The target is a BolA family transcriptional regulator from Marinicella.

Target sequence: MEPKIIEEKIKAHIDCDYIHVHSDDMRHYAATIVSPAFIGLNQLKRHRQIHQALGSVMGQEIHAMSIQAMTPDEYEQTHL

Starting minibinder sequence: QREELEYLRIILRALRRDRRRIVRLLRRYGRARIRFYIGELDEDAEFEAEYDEDDGIVLIRVRVGGRTYYLLMSFEALRRQ

The predicted pose of the binder on its target:
């Protein structure tokens, strides 16, 4: 699955200040997702939201995804 | 970004070697905490996995080389790799 399609699926359900998904084999993906919707959520809850946005594509089209799920404040502190 | 994919693949190969034990722990306890050595990185790693049985998804936290990585994958993908 093209990374841009994954980005659009996530953006359809999660308000993203920034999102980037990349892959070089279309099975393993790395993603950075920055959203105010993650404020007050731990990493498990953030990853559950991302999983819900992807639905059945996770596990079928996407074998594994490494995700950096951050609030806008967290992203600014890490990527000045 | 390229480095993140390379680490992801190395981590997945390491998980494959202990796949049966990890799957057993996740089925029995809903979670697993395993330490092992990753030769490709010359580093010890700590894996903490949590299994969401209702959704069939595993969240894995990996600490290796002073870094922390989070992975999302289906339980079936973990079991079959």
């Amino acid at each position: 699955m093209e990374p841009k399609i994954i980005e659009e699926k996530i953006k359809a359900h999660i308000d993203c200040d920034y999102i980037h998904v990349h892959s070089d084999d279309m099975r393993h993906y790395a993603a950075t997702i920055v959203s105010p919707a993650f404020i007050g959520l731990n990493q498990l809850k953030r990853h559950r939201q991302i999983h819900q946005a992807l639905g059945s594509v996770m596990g079928q089209e996407i074998h594994a995804m490494s995700i950096q799920a951050m609030t806008p404040d967290e992203y600014e502190q890490t990527h000045l | 970004q390229r480095e993140e994919l390379e680490y992801l693949r190395i981590i997945l190969r390491a998980l494959r070697r202990d796949r049966r034990r990890i799957v057993r722990l996740l089925r029995r306890y809903g979670r697993a905490r395993i330490r092992f050595y990753i030769g490709e990185l010359d580093e010890d790693a700590e894996f903490e996995a949590e299994y969401d049985e209702d959704d069939g998804i595993v969240l894995i936290r990996v600490r290796v080389g002073g870094r922390t990585y989070y992975l999302l994958m289906s339980f079936e993908a973990l079991r079959r790799q």

All structures and binding effects described here are predicted by computation, and none has been measured.

What happens when the binder's Leu72, on its fourth strand, is changed to Phe? The design becomes a poorer predicted binder. Leu72 rests against the target's His47, His51, Met58 and Ile67, and its backbone hydrogen-bonds to Met65. Phe keeps all of this and also reaches Ile50, so lost contacts do not explain the result. A rigid ring may simply fit this spot less comfortably than leucine.

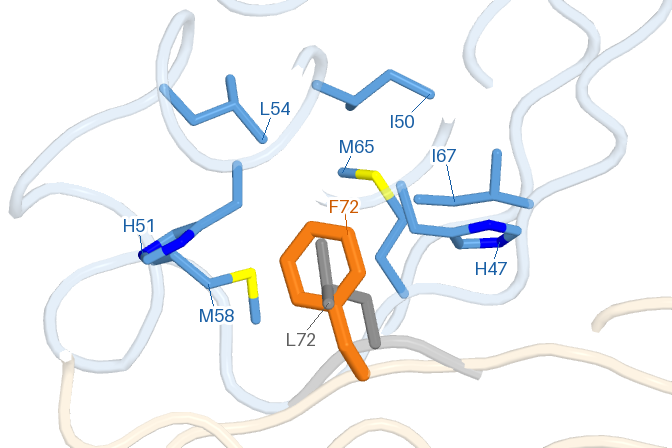
Leu72 to Phe, with the old side chain in gray, the new one in orange and target residues, including His47, Ile50, His51, Met58 and Ile67, in blue. Each close-up shows one of several predicted models, with close polar atoms joined by dashes; the text goes by what most predictions agree on, which may be fewer bonds.

How does Arg9 to Phe, in the binder's first helix, fare? The modelled interface improves, and this becomes the best design so far. Arg9 forms salt bridges with the target's Asp24 and Asp25, which Phe trades for contact with His28. Elsewhere, the binder's Glu4 settles against target Gln68, and its Ser74 against Gly59. Exposed salt bridges compete with water, so covering a histidine ring with an aromatic one may be worth more.

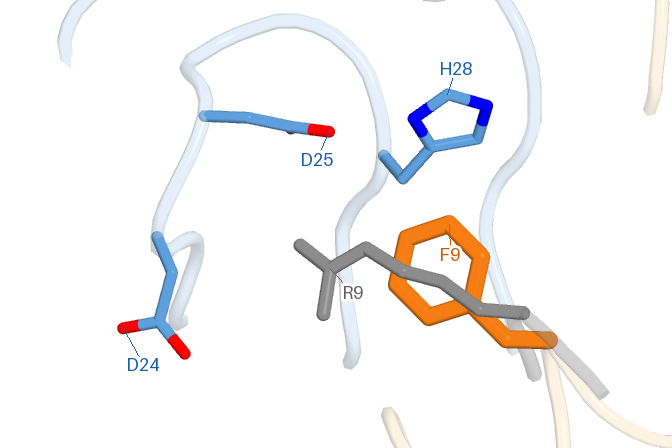
Arg9 to Phe, beside the target's Asp24, Asp25 and His28.

With Phe9 in place, what does Glu50 to Leu do on the binder's second strand? Predicted binding stays about level, and the mutation is not kept. A salt bridge to the target's Arg48 gives way to nonpolar contact with Leu44, while the binder's Leu12 meets target Ala64. Either the exchange is even or neither interaction matters much.

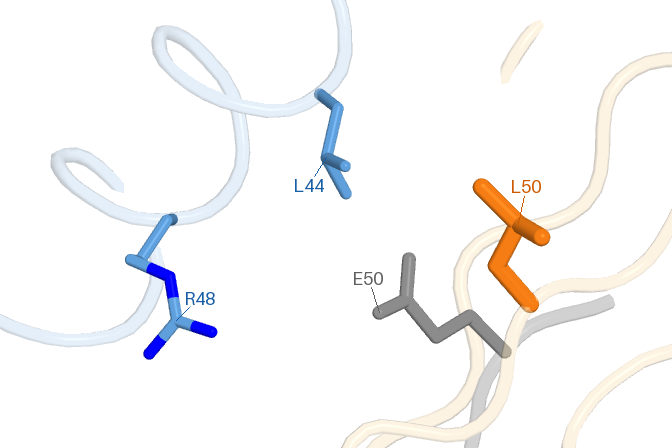
Glu50 to Leu, with the target's Leu44 and Arg48.

What about Ser74 to Asn, on the fourth strand? This design is predicted to bind more weakly. Ser74 lies against the target's Gly59 and shares a backbone hydrogen bond with His63. Asn preserves both, adds a hydrogen bond to the Gly59 backbone and leans on His63. The contacts offer no clear reason for the loss, though a larger polar group could be costly to bury against this loop.

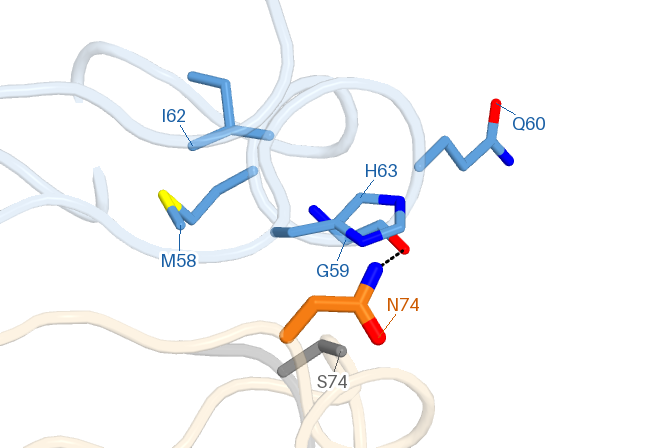
Ser74 to Asn, near the target's Gly59 and His63.

Suppose a trial combines Gln1 to Gly, Leu5 to Phe and Leu72 to Gly: what follows? The result is a predicted loss. At the binder's tip, Gly1 gives up glutamine's contact with the target's His20 and its hydrogen bond to Thr32. In the first helix, Phe5 retains leucine's contacts with His22, Ser23, Tyr29 and Ala30, adding Asp24 and His28. Gly72 keeps the backbone bond to Met65 but has no side chain to lay against His47, His51, Met58 and Ile67. That gap is a plausible cause, but the trial cannot separate the mutations.

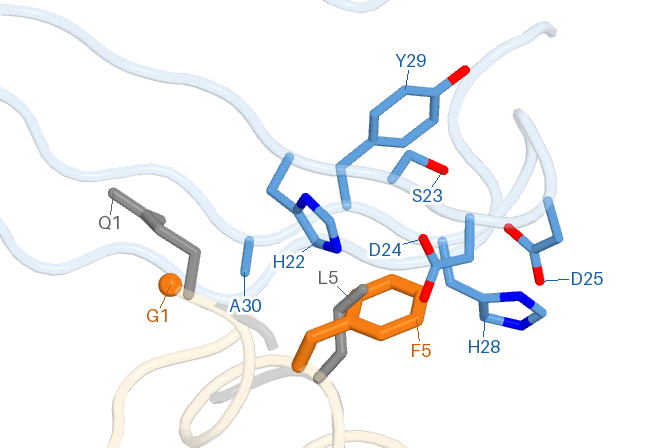
Leu5 to Phe and Gln1 to Gly, with target residues including His22, Asp24, His28, Tyr29 and Ala30.

Where does Leu5 to Thr lead on its own? It gives a far poorer predicted binder. Leucine spans the target's His22, Ser23, Tyr29 and Ala30, whereas threonine only grazes His22, Asp24 and Ala30. The binder's Leu8 and Leu12 pick up target His28, but Glu4, Glu50 and Ser74 each lose an interaction. A short, partly polar side chain seems unable to anchor the helix on the target's sheet.

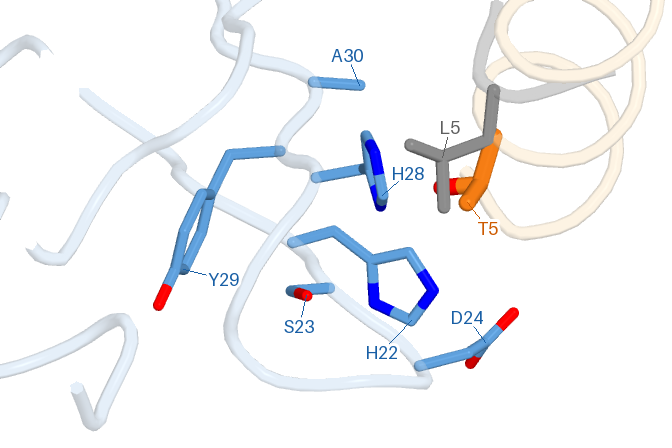
Leu5 to Thr, facing the target's His22, Ser23, Tyr29 and Ala30.

And Gln1 to Ser? The modelled interface is essentially as good as before, and Gln1 stays. Serine loses the contact with the target's His20 and the hydrogen bond to Thr32, merely brushing His22 and Ala30. Chain ends are often mobile, which may be why these interactions count for so little.

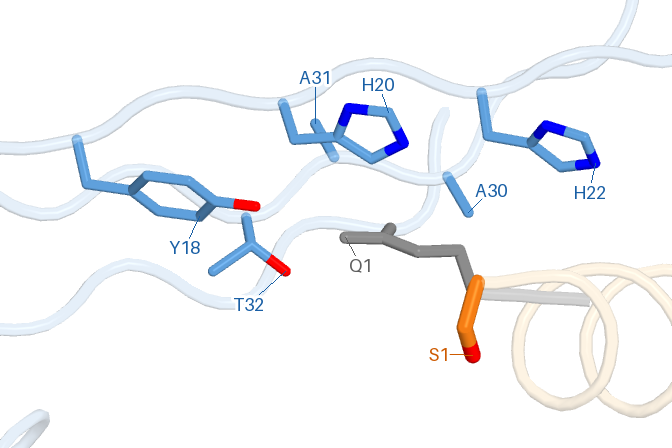
Gln1 to Ser, near the target's His20, His22, Ala30 and Thr32.

What comes of Glu50 to Gly? There is no real predicted gain or loss, so the best design so far stands. Glycine has no lasting contact with the target, but the binder's Asp52 takes over the salt bridge to Arg48 and engages His51 as the binder's Asp55 lets go of it. With another acid close by, Glu50 appears dispensable.

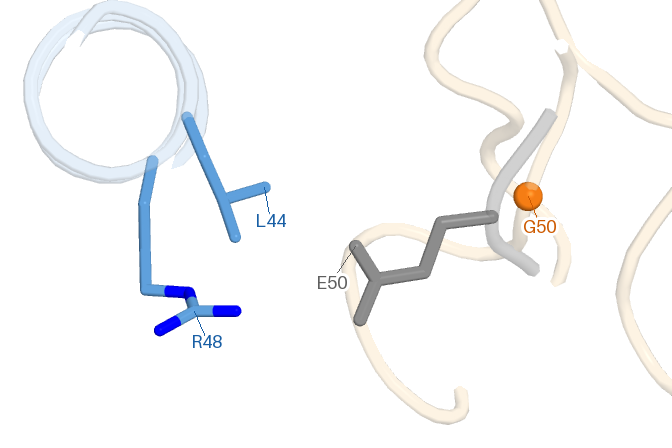
Glu50 to Gly, with the target's Leu44 and Arg48.

How does the helix respond to Phe9 to Ser? The modelled interface deteriorates. Serine makes no sustained contact with the target, and although the binder's Leu12 moves onto target His28, this evidently does not make up for the ring. The binder's Ser74 also slips off Gly59. Since Phe outperforms both Arg and Ser, the benefit probably comes from the ring itself, beyond removing a charge.

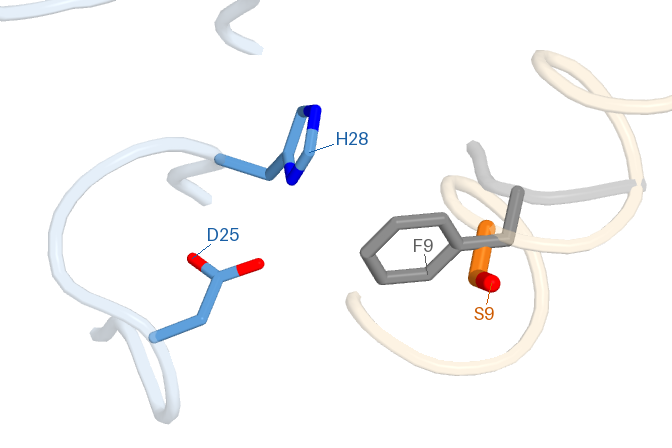
Phe9 to Ser, beside the target's Asp25 and His28.

What is the combined effect of Asp52 to Met, Leu72 to Phe and Ala77 to Pro? The design is predicted to bind far more weakly. On the second strand, Met52 lies against the target's Arg48 and His51, where aspartate only skimmed His51. Phe72 has the same partners as leucine, and Pro77 loses alanine's faint touch on His63. Phe72 was already unfavorable alone, and proline, lacking a backbone NH, may disturb the binder's second helix. How the loss divides among them is unknown.

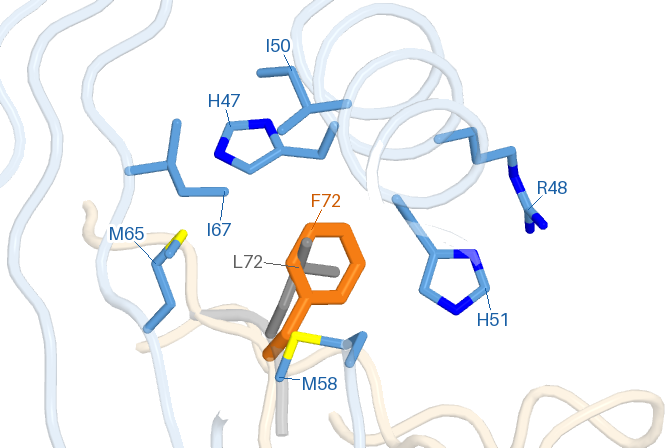
Leu72 to Phe, among target residues including His47, His51, Met58 and Ile67.

On the binder's third strand, what does Leu59 to Tyr bring? It brings a large predicted gain and becomes the best design so far. Leucine touches Leu44 and His47 on a target helix. Tyrosine keeps both, extends to Arg48 and His51, and hydrogen-bonds to His51. A flat ring tipped with a hydroxyl seems well matched to this partly polar face, and outweighs the loss of a hydrogen bond between the binder's Glu4 and target Gln68.

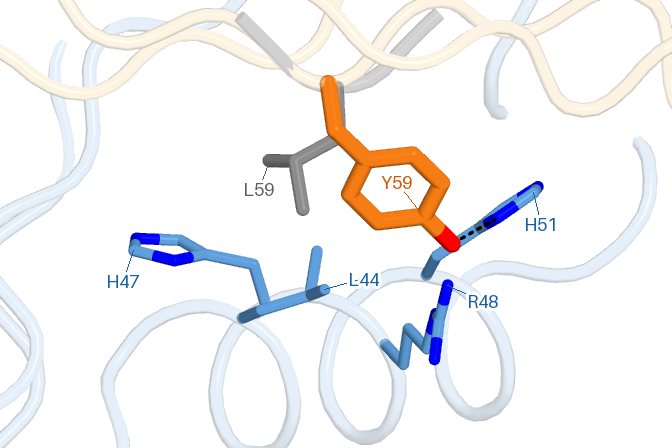
Leu59 to Tyr, along the target's Leu44, His47, Arg48 and His51.

Carrying Phe9 and Tyr59 forward, what happens with Leu5 to Arg? The modelled interface deteriorates sharply. In this design Leu5 covers the target's Ser23, Asp24, His28, Tyr29 and Ala30, but arginine rests only on His22 and forms no salt bridge with the nearby aspartates. The binder's Glu4 also loses touch with Gln68. Length alone is apparently not enough here, as a charged tip is hard to bury.

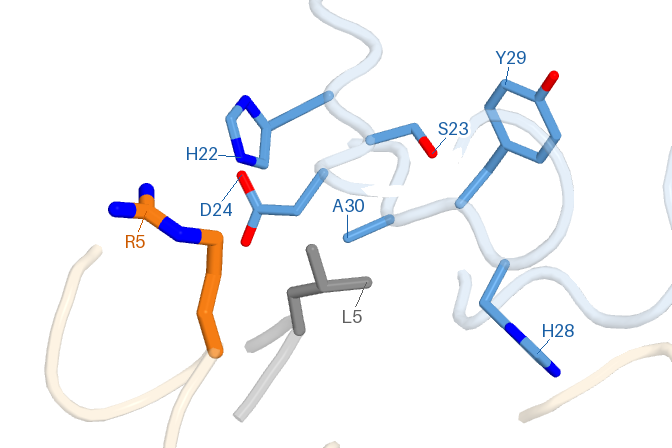
Leu5 to Arg, with the target's His22, Ser23, Asp24, His28, Tyr29 and Ala30.

How do Glu4 to Gln, Val64 to Ile and Leu71 to Ile work out together? They yield a better predicted binder, and all are kept in the best design so far. In the first helix, Glu4 touches only the target's Gln68. Gln4 also lies against Ala30 and Ser66, hydrogen-bonding to the Ser66 side chain and the backbones of Ala31 and Ser66. The binder's third-strand position 64 stays clear of the target either way, and on the fourth strand Ile71 meets target Ser66 more lightly than leucine did. An amide can donate hydrogen bonds that a carboxylate cannot, making Gln4 a likely contributor, although the isoleucines could help by steadying the binder's strands. None is tested alone.

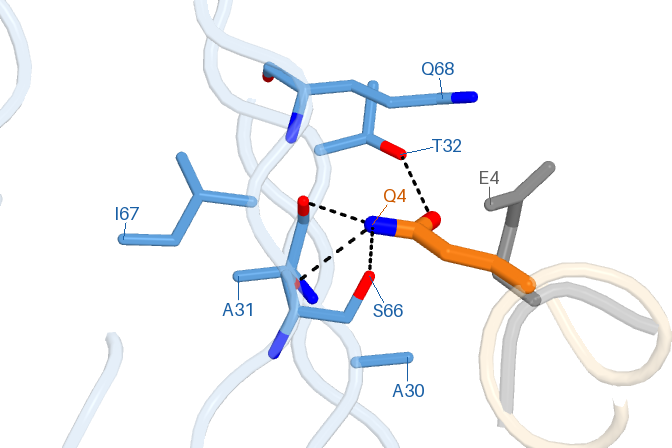
Glu4 to Gln, with target residues including Ala30, Ala31, Ser66 and Gln68.

What if Asp55 to Leu, Tyr59 to Trp and Met73 to His arrive together? Predicted binding weakens. Leu55, in a binder loop, touches the target's His51 as aspartate did. His73, on the fourth strand, keeps methionine's contact with Ala64 and adds a hydrogen bond to the His63 backbone. Trp59 holds His47 and Arg48 but loses Leu44 and His51, hydrogen bond included. Giving up tyrosine's fit is a reasonable suspect, though the other mutations may share responsibility.

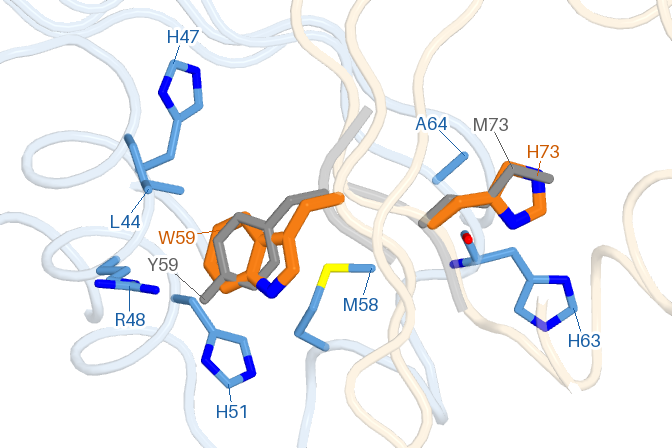
Tyr59 to Trp and Met73 to His, with target residues including Leu44, His47, Arg48, His51, His63 and Ala64.

What of Gln1 to Glu, Glu50 to Tyr and Tyr70 to Trp? This combination is a poorer predicted binder. Glu1 keeps the target's His20 and Thr32 but drops a hydrogen bond to Tyr18. Tyr50 rests on Leu44, which glutamate hardly reached. On the fourth strand, Trp70 retains Gln43, His47 and the backbone bond to Ile67, and adds Leu44. Farther along, the binder's Ser74 loses target His63, backbone bond and all. The bulkier rings may shift the strand pairing, but no single mutation can be blamed.

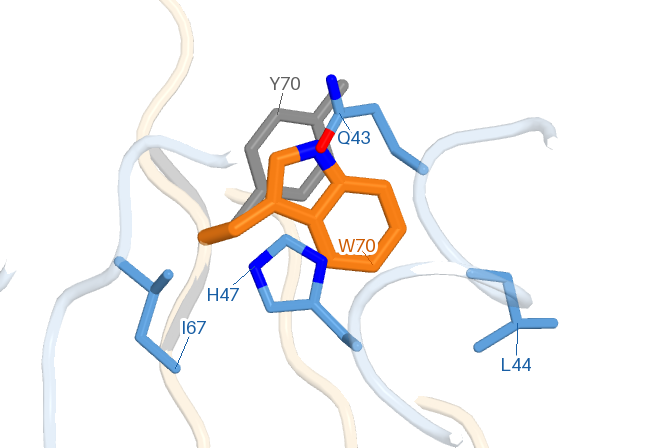
Tyr70 to Trp, with the target's Gln43, Leu44, His47 and Ile67.

What does Glu50 to Leu do now that Tyr59 is present? Predicted binding is again little changed, and Glu50 remains. Glutamate here only brushes the target's Leu44 and Arg48. Leucine makes firmer contact with Leu44, and the binder's Ile71 settles onto Ser66, without evident benefit. Position 50 seems to sit at the tolerant margin of the interface.

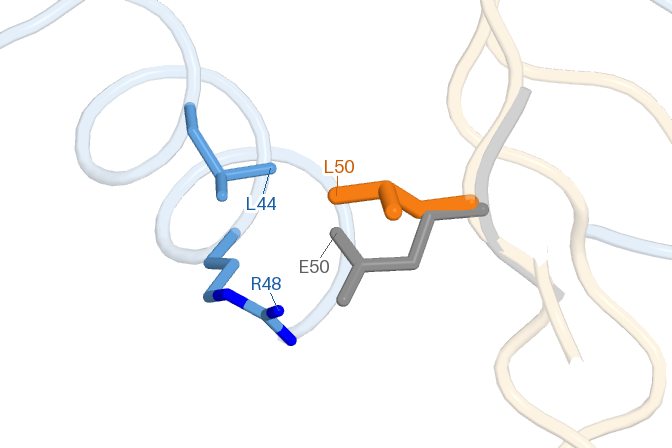
Glu50 to Leu, next to the target's Leu44 and Arg48.

And how does Leu5 to Met compare? It is predicted to bind about as tightly, so leucine is retained. Methionine preserves the contacts with the target's His28, Tyr29 and Ala30 and adds His22. Set beside Thr and Arg, it suggests that this site needs a sizeable nonpolar side chain, with some freedom in shape.

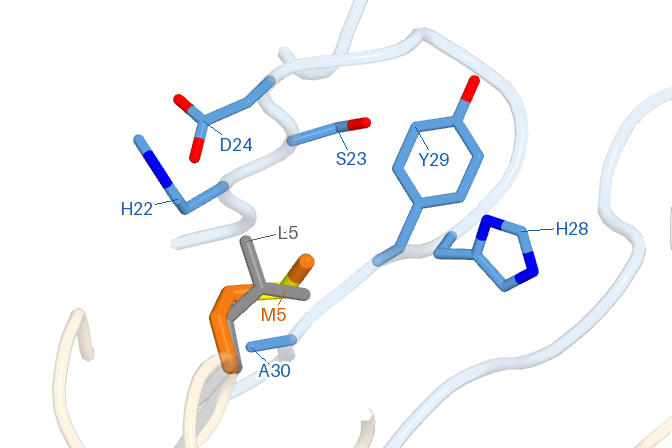
Leu5 to Met, against the target's His22, His28, Tyr29 and Ala30.

The best design overall carries Glu4 to Gln, Arg9 to Phe, Leu59 to Tyr, Val64 to Ile and Leu71 to Ile. It is a far better predicted binder than the starting design, and its interface is modelled with confidence.

Final sequence: QREQLEYLFIILRALRRDRRRIVRLLRRYGRARIRFYIGELDEDAEFEAEYDEDDGIVYIRVRIGGRTYYILMSFEALRRQ

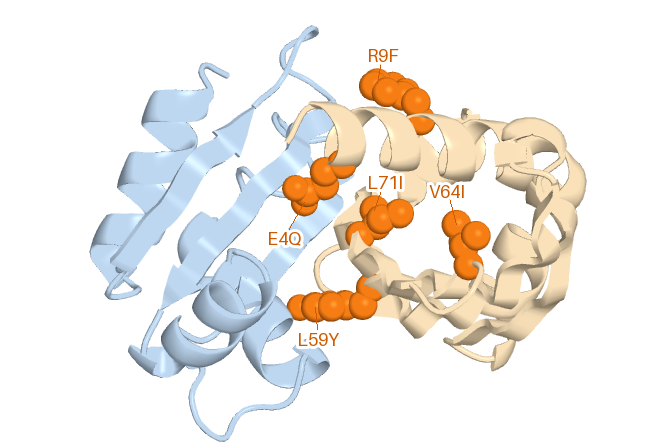
The final complex, with the target in pale blue, the binder in pale orange and the side chains that differ from the start as orange spheres.

So what does this target want from a binder? The predictions favor a strand paired with the edge of its sheet, with binder positions 70, 72 and 74 making backbone hydrogen bonds to target Ile67, Met65 and His63. Along that strand they prefer Leu to Phe at 72 and Ser to Asn at 74. Against the target's helix they favor Tyr59, whose ring and hydroxyl engage the stretch from Leu44 to His51. On the sheet's face they favor Leu or Met at binder position 5, over Tyr29 and Ala30, and an aromatic ring at 9, against His28. Gln4 near target Ser66 also looks useful, though it is only seen alongside Ile64 and Ile71.

Binder positions 1 and 50 tolerate the single mutations tried and offer no predicted gain. The things to avoid are a short polar or charged side chain at 5, loss of the ring at 9 and extra bulk at 72 or 74. Evidence from combined mutations also counsels caution with Gly72, Pro77 and Trp at 59 or 70.